Designing a minibinder against a halobacterial DUF2240 protein

The target is a DUF2240 family protein from Halobacteria, and the sequence used here may be one domain of it. The site is a largely acidic surface of helices and loops, interspersed with hydrophobic side chains.

Target sequence: MSDAFDPDELAGVIDLFGALTPTELESALGELAFKRGESVDPDAVTAAVDDAVASYAVVRYRDGDRTLLAPGPAAFPTLPPNAEDLPHILDVPDREIDHNAGVTAVADRLGADAATAIDAGDTAAIRRLLDVTYDVEVWSDAAAVDDIRDRLDTALAGE

Starting binder, 69 residues: MADLRALWRAIWEAVQALAEAEKDGDEDAIEEAEKLIEELEEEYEDAKQERRAYKAERRREDRRERRRR

The binder has two helices. Helix 1 lies against the target's D15, L16 and E84, while helix 2 runs from the target's F76 toward its Y134 and D153. All structures and outcomes come from comparing computer predictions, and none is measured. Mutations are always in the binder, and each mutant is made from, and compared with, the best design so far.

1. Problem: Does W12I/A19G/E22K weaken or strengthen the predicted association with the target? Solution: It strengthens it greatly. I12 keeps the tryptophan's contact with target L16 but gives up target E84 and P87. Positions 19 and 22 previously made no steady contact; now the G19 backbone hydrogen-bonds to target H88, and K22 forms salt bridges with target E84 and D85. Smaller side chains may let helix 1 settle closer, and lysine suits the acidic patch, but no mutation can be credited alone. All three carry forward.

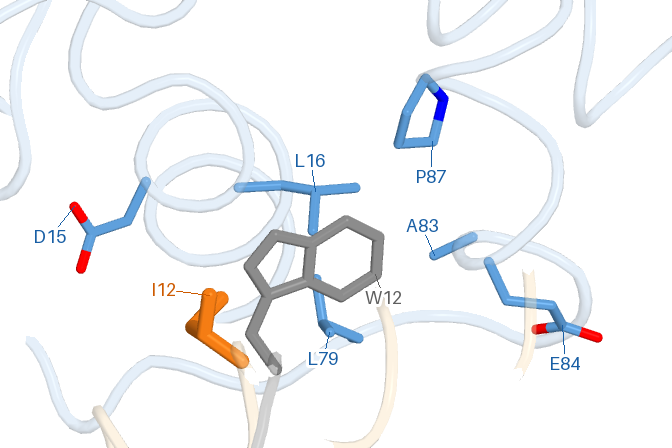
W12I near target L16, E84 and P87, with the old side chain in gray, the new one in orange and target residues in blue. Dashes in these pictures mark polar contacts in a single prediction; the text counts only contacts that most of the models share.

2. Problem: Is predicted binding preserved in L18M/Y44Q/K48E? Solution: No, it falls sharply. Y44 hydrogen-bonded to the backbone of target P77, which the shorter Q44 only grazes. M18 and E48 keep their predecessors' contacts with target E84 and F76, respectively. The lost hydrogen bond is a plausible cause, as is adding negative charge near an acidic target. The mutant is set aside.

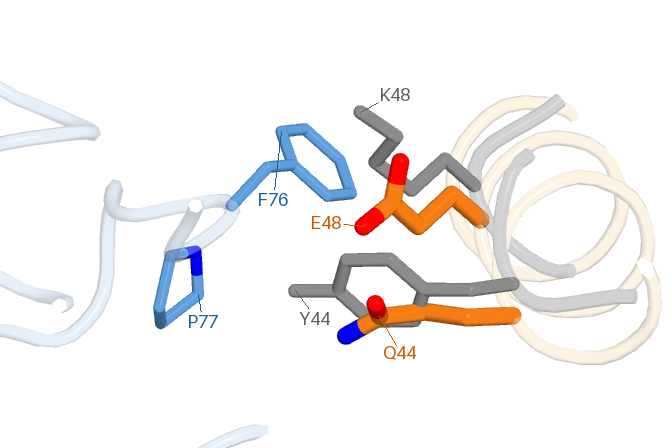
Y44Q and K48E beside target F76 and P77.

3. Problem: Is Q16K/K23F expected to bind better or worse than the best design so far? Solution: Better. Q16 hardly reached target L16, whereas K16 rests against it, hydrogen-bonds to its backbone and forms a salt bridge with target D94. F23 takes over the lysine's contact with target H88, offering ring against ring, while binder E20 loses its packing there. Either mutation could supply the gain, and both are kept.

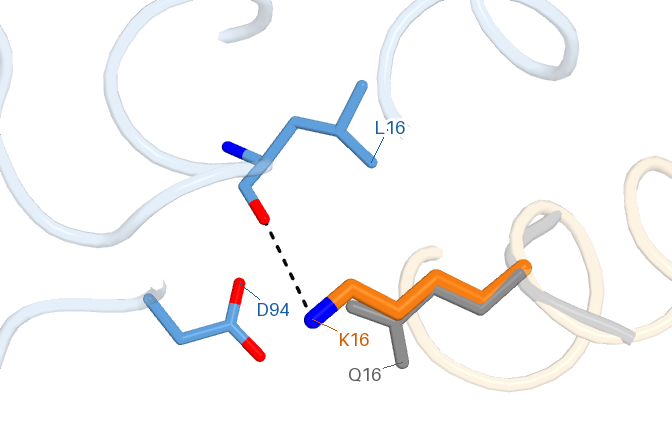
Q16K with target L16 and D94.

4. Problem: What does I12L/G19S/K48R mean for predicted binding? Solution: Binding suffers. L12 adds contact with target D15, S19 hydrogen-bonds to the backbone of target E84, and R48 stays against target F76. However, binder K16 loses its backbone hydrogen bond and K22 its salt bridge to target D85. The changes at 12 and 19 may nudge helix 1 out of position. None is kept.

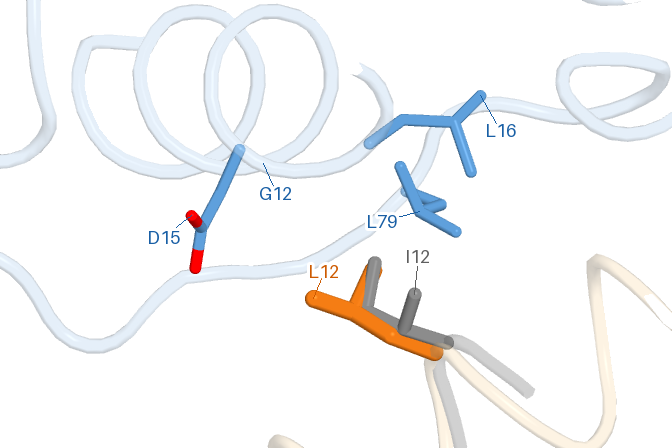
I12L among target G12, D15, L16 and L79.

5. Problem: How does V15L/E20S/Y44I alter the modelled interaction? Solution: It is greatly diminished. I44 cannot make the tyrosine's hydrogen bond to target P77 and has no steady contact. L15 touches target L79 and E84 as valine did, and position 20 still only brushes target H88. Binder L18 and K22 no longer lie against target E84, so the larger leucine may displace the helix. Y44 is again a suspect, and the mutant is dropped.

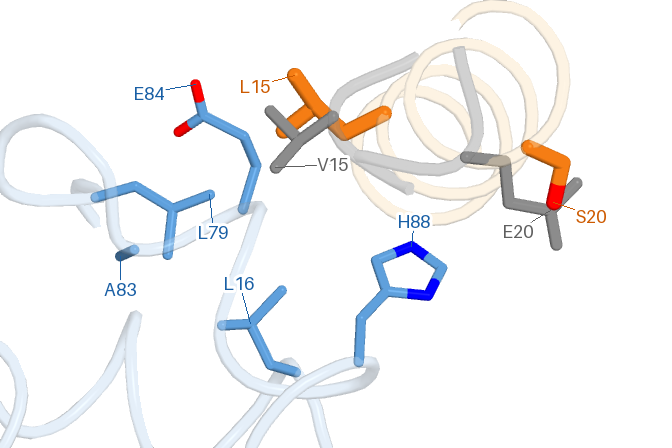
V15L and E20S near target L79, E84 and H88.

6. Problem: Does F23H/R52I weaken or strengthen the predicted association? Solution: It does neither. H23 sits against target H88 as phenylalanine did, and I52 replaces arginine against target F76. These contacts seem to need some bulk more than a particular chemistry. The best design so far is unchanged.

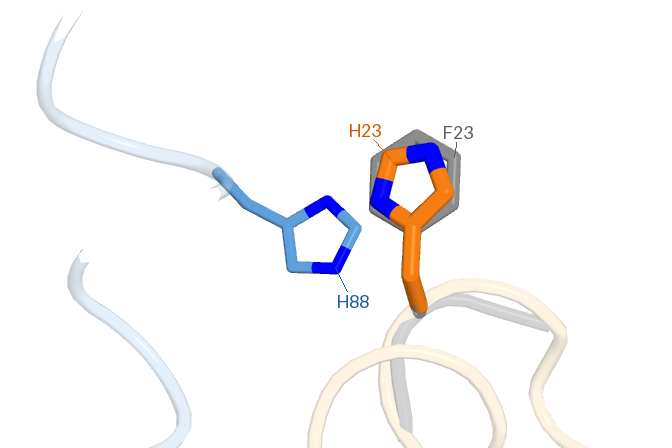
F23H next to target H88.

7. Problem: Is predicted binding preserved in I37V/E41Y/R51Y? Solution: It is preserved and improved. E41 had no steady contact, but Y41 hydrogen-bonds to the backbone of target L79. Y51 keeps the arginine's contacts with target F76 and V138 and adds a hydrogen bond to target D135; a ring tipped with a hydroxyl suits this mixed surface. Binder R59 also regains a salt bridge to target D153. Position 37 stays off the interface, so the tyrosines are the likelier contributors. All three carry forward.

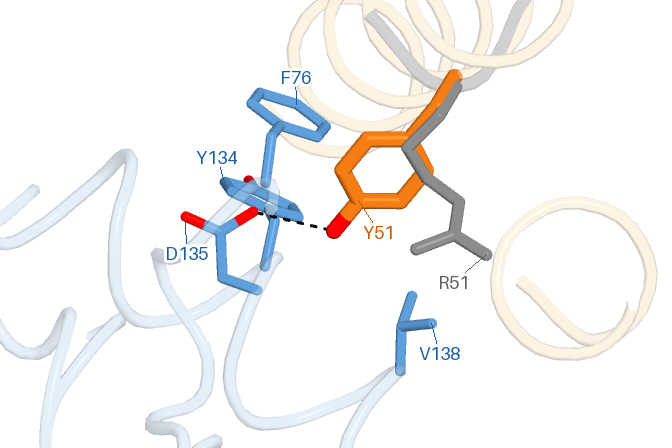
R51Y among target F76, Y134, D135 and V138.

8. Problem: Is L18R/E20Y/D62S expected to bind better or worse than the best design so far? Solution: Worse. S62 retains the aspartate's hydrogen bond to target Y134 but loses its salt bridge to target R149, and binder R59 loses its link to target D153. Y20 trades a hydrogen bond to target H88 for packing, while R18 turns a nonpolar contact with target E84 into a salt bridge. Leaving target R149 without its acidic partner may explain the drop. The mutant is not kept.

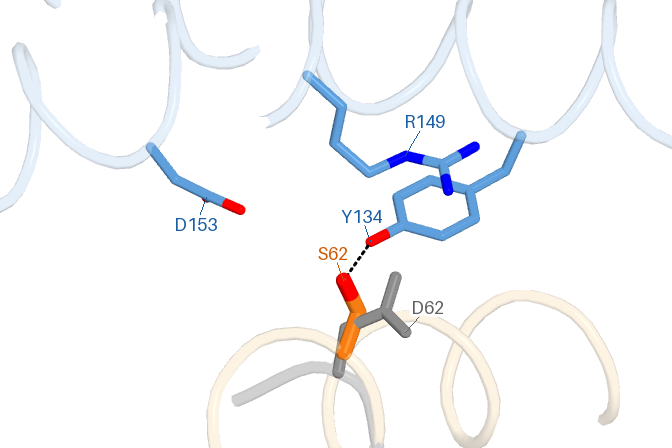
D62S with target Y134, R149 and D153.

9. Problem: What does E20D/F23H/R59Q mean for predicted binding? Solution: Little changes. D20 preserves the hydrogen bond to target H88, and H23 preserves the packing there. Q59 stays against target Y134, exchanging the salt bridge to target D153 for a hydrogen bond to target D131. Binder R66 also loses its salt bridge to target D150, so these charge pairs appear dispensable. The best design so far stands.

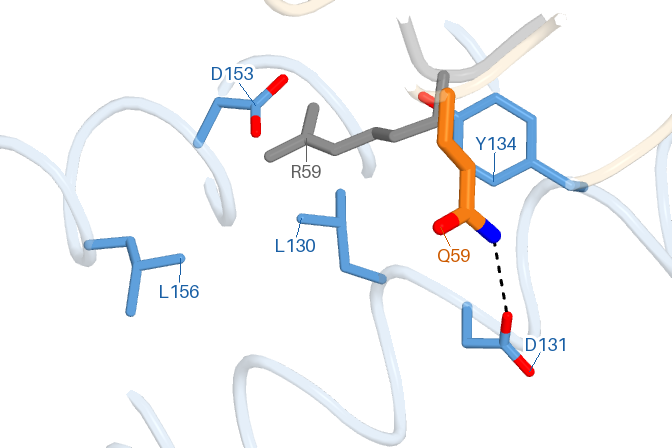
R59Q near target D131, Y134 and D153.

10. Problem: How does W8L/Y51H/R66N alter the modelled interaction? Solution: It is diminished. W8 spanned target G12, P77, T78 and L79 and hydrogen-bonded to target D15, whereas L8 reaches only P77. H51 keeps the tyrosine's contacts. N66 gives up target D150 and T154 but hydrogen-bonds to target D153. The loss of the broad indole ring is the likeliest cause, although it is not tested alone. These mutations are discarded.

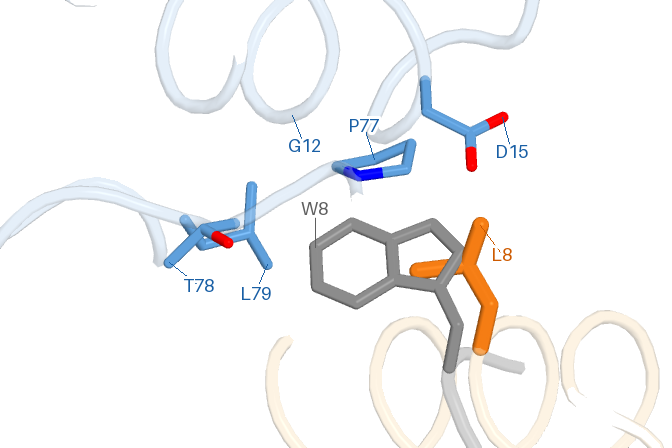
W8L with target G12, D15, P77, T78 and L79.

11. Problem: Does L18Y/F23M weaken or strengthen the predicted association? Solution: Neither, to any clear degree. Y18 lies against target E84 and M23 against target H88, like the residues they replace, so position 23 apparently needs no ring. Binder E20 loses its hydrogen bond to target H88 without evident cost. Nothing is carried forward.

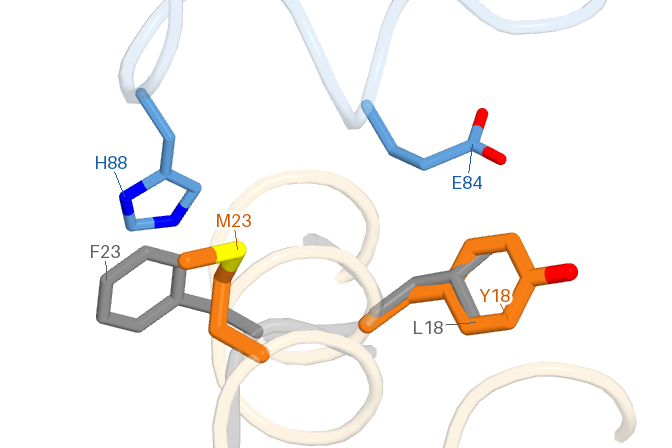
L18Y and F23M beside target E84 and H88.

12. Problem: Is predicted binding preserved in F23H/R59A/R66G? Solution: Yes, essentially. A59 still touches target Y134 but cannot pair with target D153, and G66 lets go of target D150, D153 and T154. At target H88, H23 keeps its contact, and a hydrogen bond from the binder's G19 backbone replaces the one from E20. Both arginines seem to add little, which also makes R66N a weaker suspect for mutant 10. The best design so far remains.

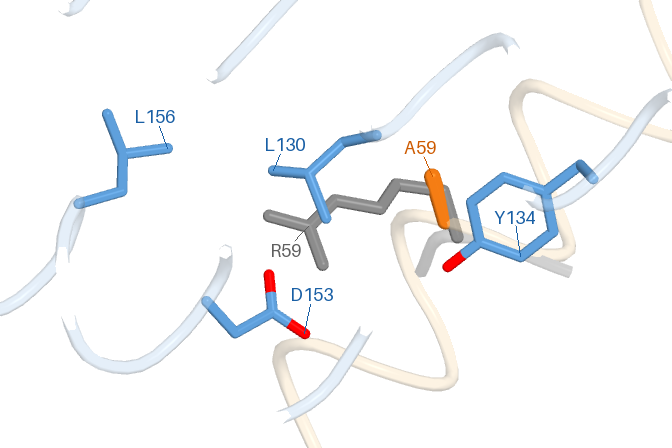
R59A near target L130, Y134 and D153.

13. Problem: Is K16E/L18F expected to bind better or worse than the best design so far? Solution: About the same. F18 maintains the contact with target E84. E16 only skims target L16, losing the lysine's backbone hydrogen bond and its salt bridge to target D94. The contacts do not explain why this charge reversal is tolerated: either K16 matters less than it appears to, or F18 compensates. Neither mutation is adopted.

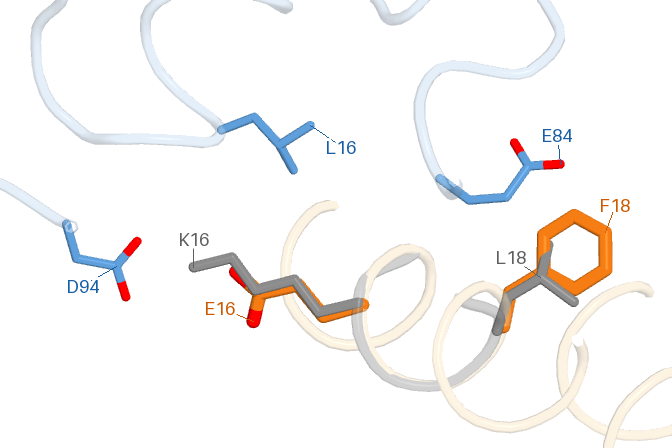
K16E and L18F with target L16, E84 and D94.

14. Problem: What does Y51A/K55E mean for predicted binding? Solution: Binding declines. A51 loses the tyrosine's hold on target F76, V138 and D135. K55 paired with target D131 and D135 and lay against Y134, whereas E55 merely grazes target V138 and is probably repelled by the aspartates. Binder R59 switches to those aspartates, apparently without making up the loss. Either mutation could be responsible, and both are dropped.

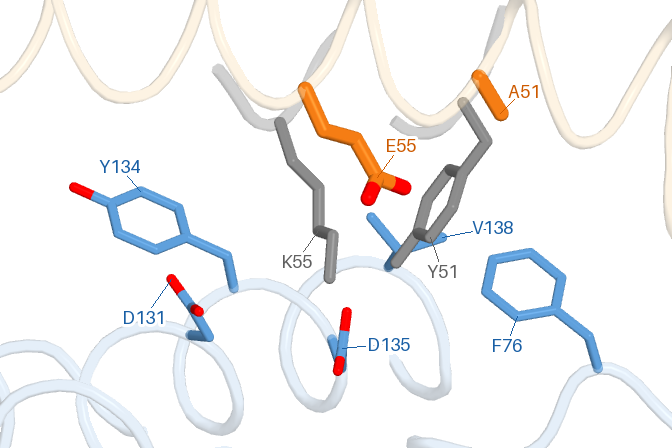
Y51A and K55E with target F76, D131, Y134, D135 and V138.

15. Problem: How does R5M/R59I alter the modelled interaction? Solution: It is essentially unaltered. M5 lacks the arginine's hydrogen bond to the backbone of target W139 and makes only glancing contact. I59 remains against target Y134 without the salt bridge to target D153. Neither charge seems essential, in line with the other mutations at 59. The best design so far is retained.

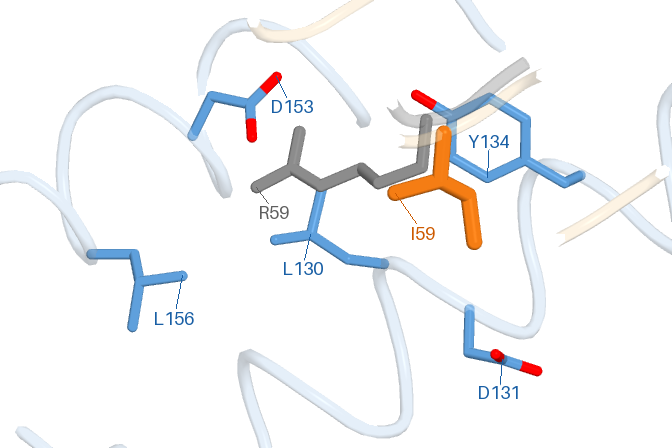
R59I near target D131, Y134 and D153.

16. Problem: Does G19E/R69I weaken or strengthen the predicted association? Solution: It weakens it greatly. Where glycine made only light contact, E19 presses against target E84 and H88 and brings its negative charge close to target D85. Binder E20 loses its hydrogen bond to target H88, and K22 its packing against target E84. The terminal R69 scarcely reached target D150, and I69 has no steady contact, so crowding and repulsion at 19 are the likelier explanation. The mutant is set aside.

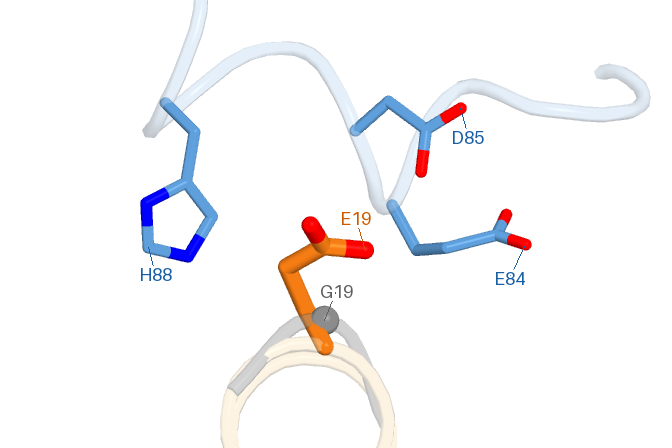
G19E with target E84, D85 and H88.

17. Problem: Is predicted binding preserved in Y44F/K48R/R52T? Solution: No, it is reduced. F44 retains the ring but lacks the hydroxyl that bonded to the backbone of target P77. R48 stays against target F76, while the short T52 hardly reaches it. Every replacement of Y44 loses this hydrogen bond and fares worse, which suggests that it matters, though other mutations always accompany the change. None of these is kept.

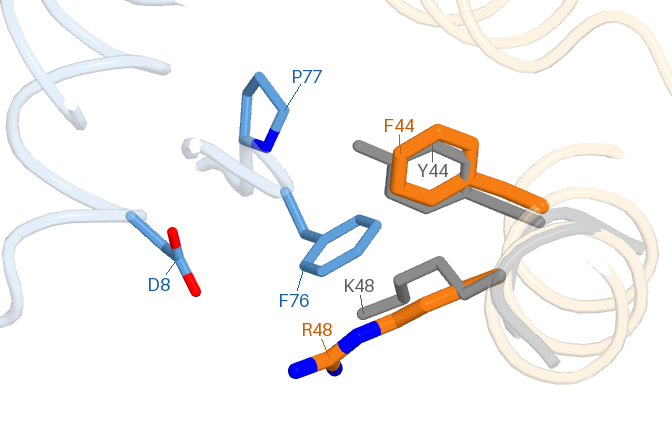
Y44F and K48R near target D8, F76 and P77.

The best design overall is mutant 7, which carries W12I/Q16K/A19G/E22K/K23F/I37V/E41Y/R51Y. It is predicted to bind far better than the starting design, and its interface is modelled with confidence.

Final binder: MADLRALWRAIIEAVKALGEAKFDGDEDAIEEAEKLVEELYEEYEDAKQEYRAYKAERRREDRRERRRR

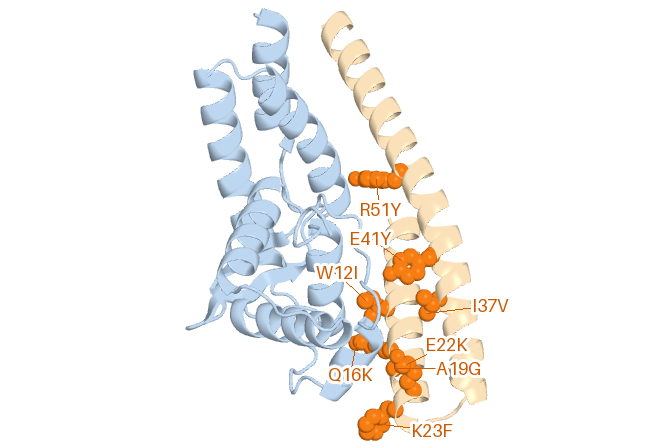
The whole final complex, with the target in pale blue, the binder in pale orange and side chains that differ from the start as orange spheres.

What does this target want from a binder? Because the mutations come in groups, each preference is an inference. The predictions favor aromatic side chains around the target's loop from F76 to L79: a broad tryptophan at binder position 8, and tyrosines at 41 and 44 whose hydroxyls can reach the loop's backbone. Another tyrosine at 51 connects target F76, V138 and D135.

Along helix 1, they favor compact residues, namely I12, V15 and G19. They also favor complementary charges at particular places: K22 facing target E84 and D85, K55 facing target D131 and D135, and D62 facing target R149. Binder positions 5, 16, 23, 59 and 66 appear more forgiving, and 18 accepts aromatic rings.

The changes to avoid, on these predictions, are shrinking W8 or stripping the ring from 51, removing the hydroxyl at 44, enlarging 15 or 19, and placing acidic side chains at 19 or 55, beside the target's own acids.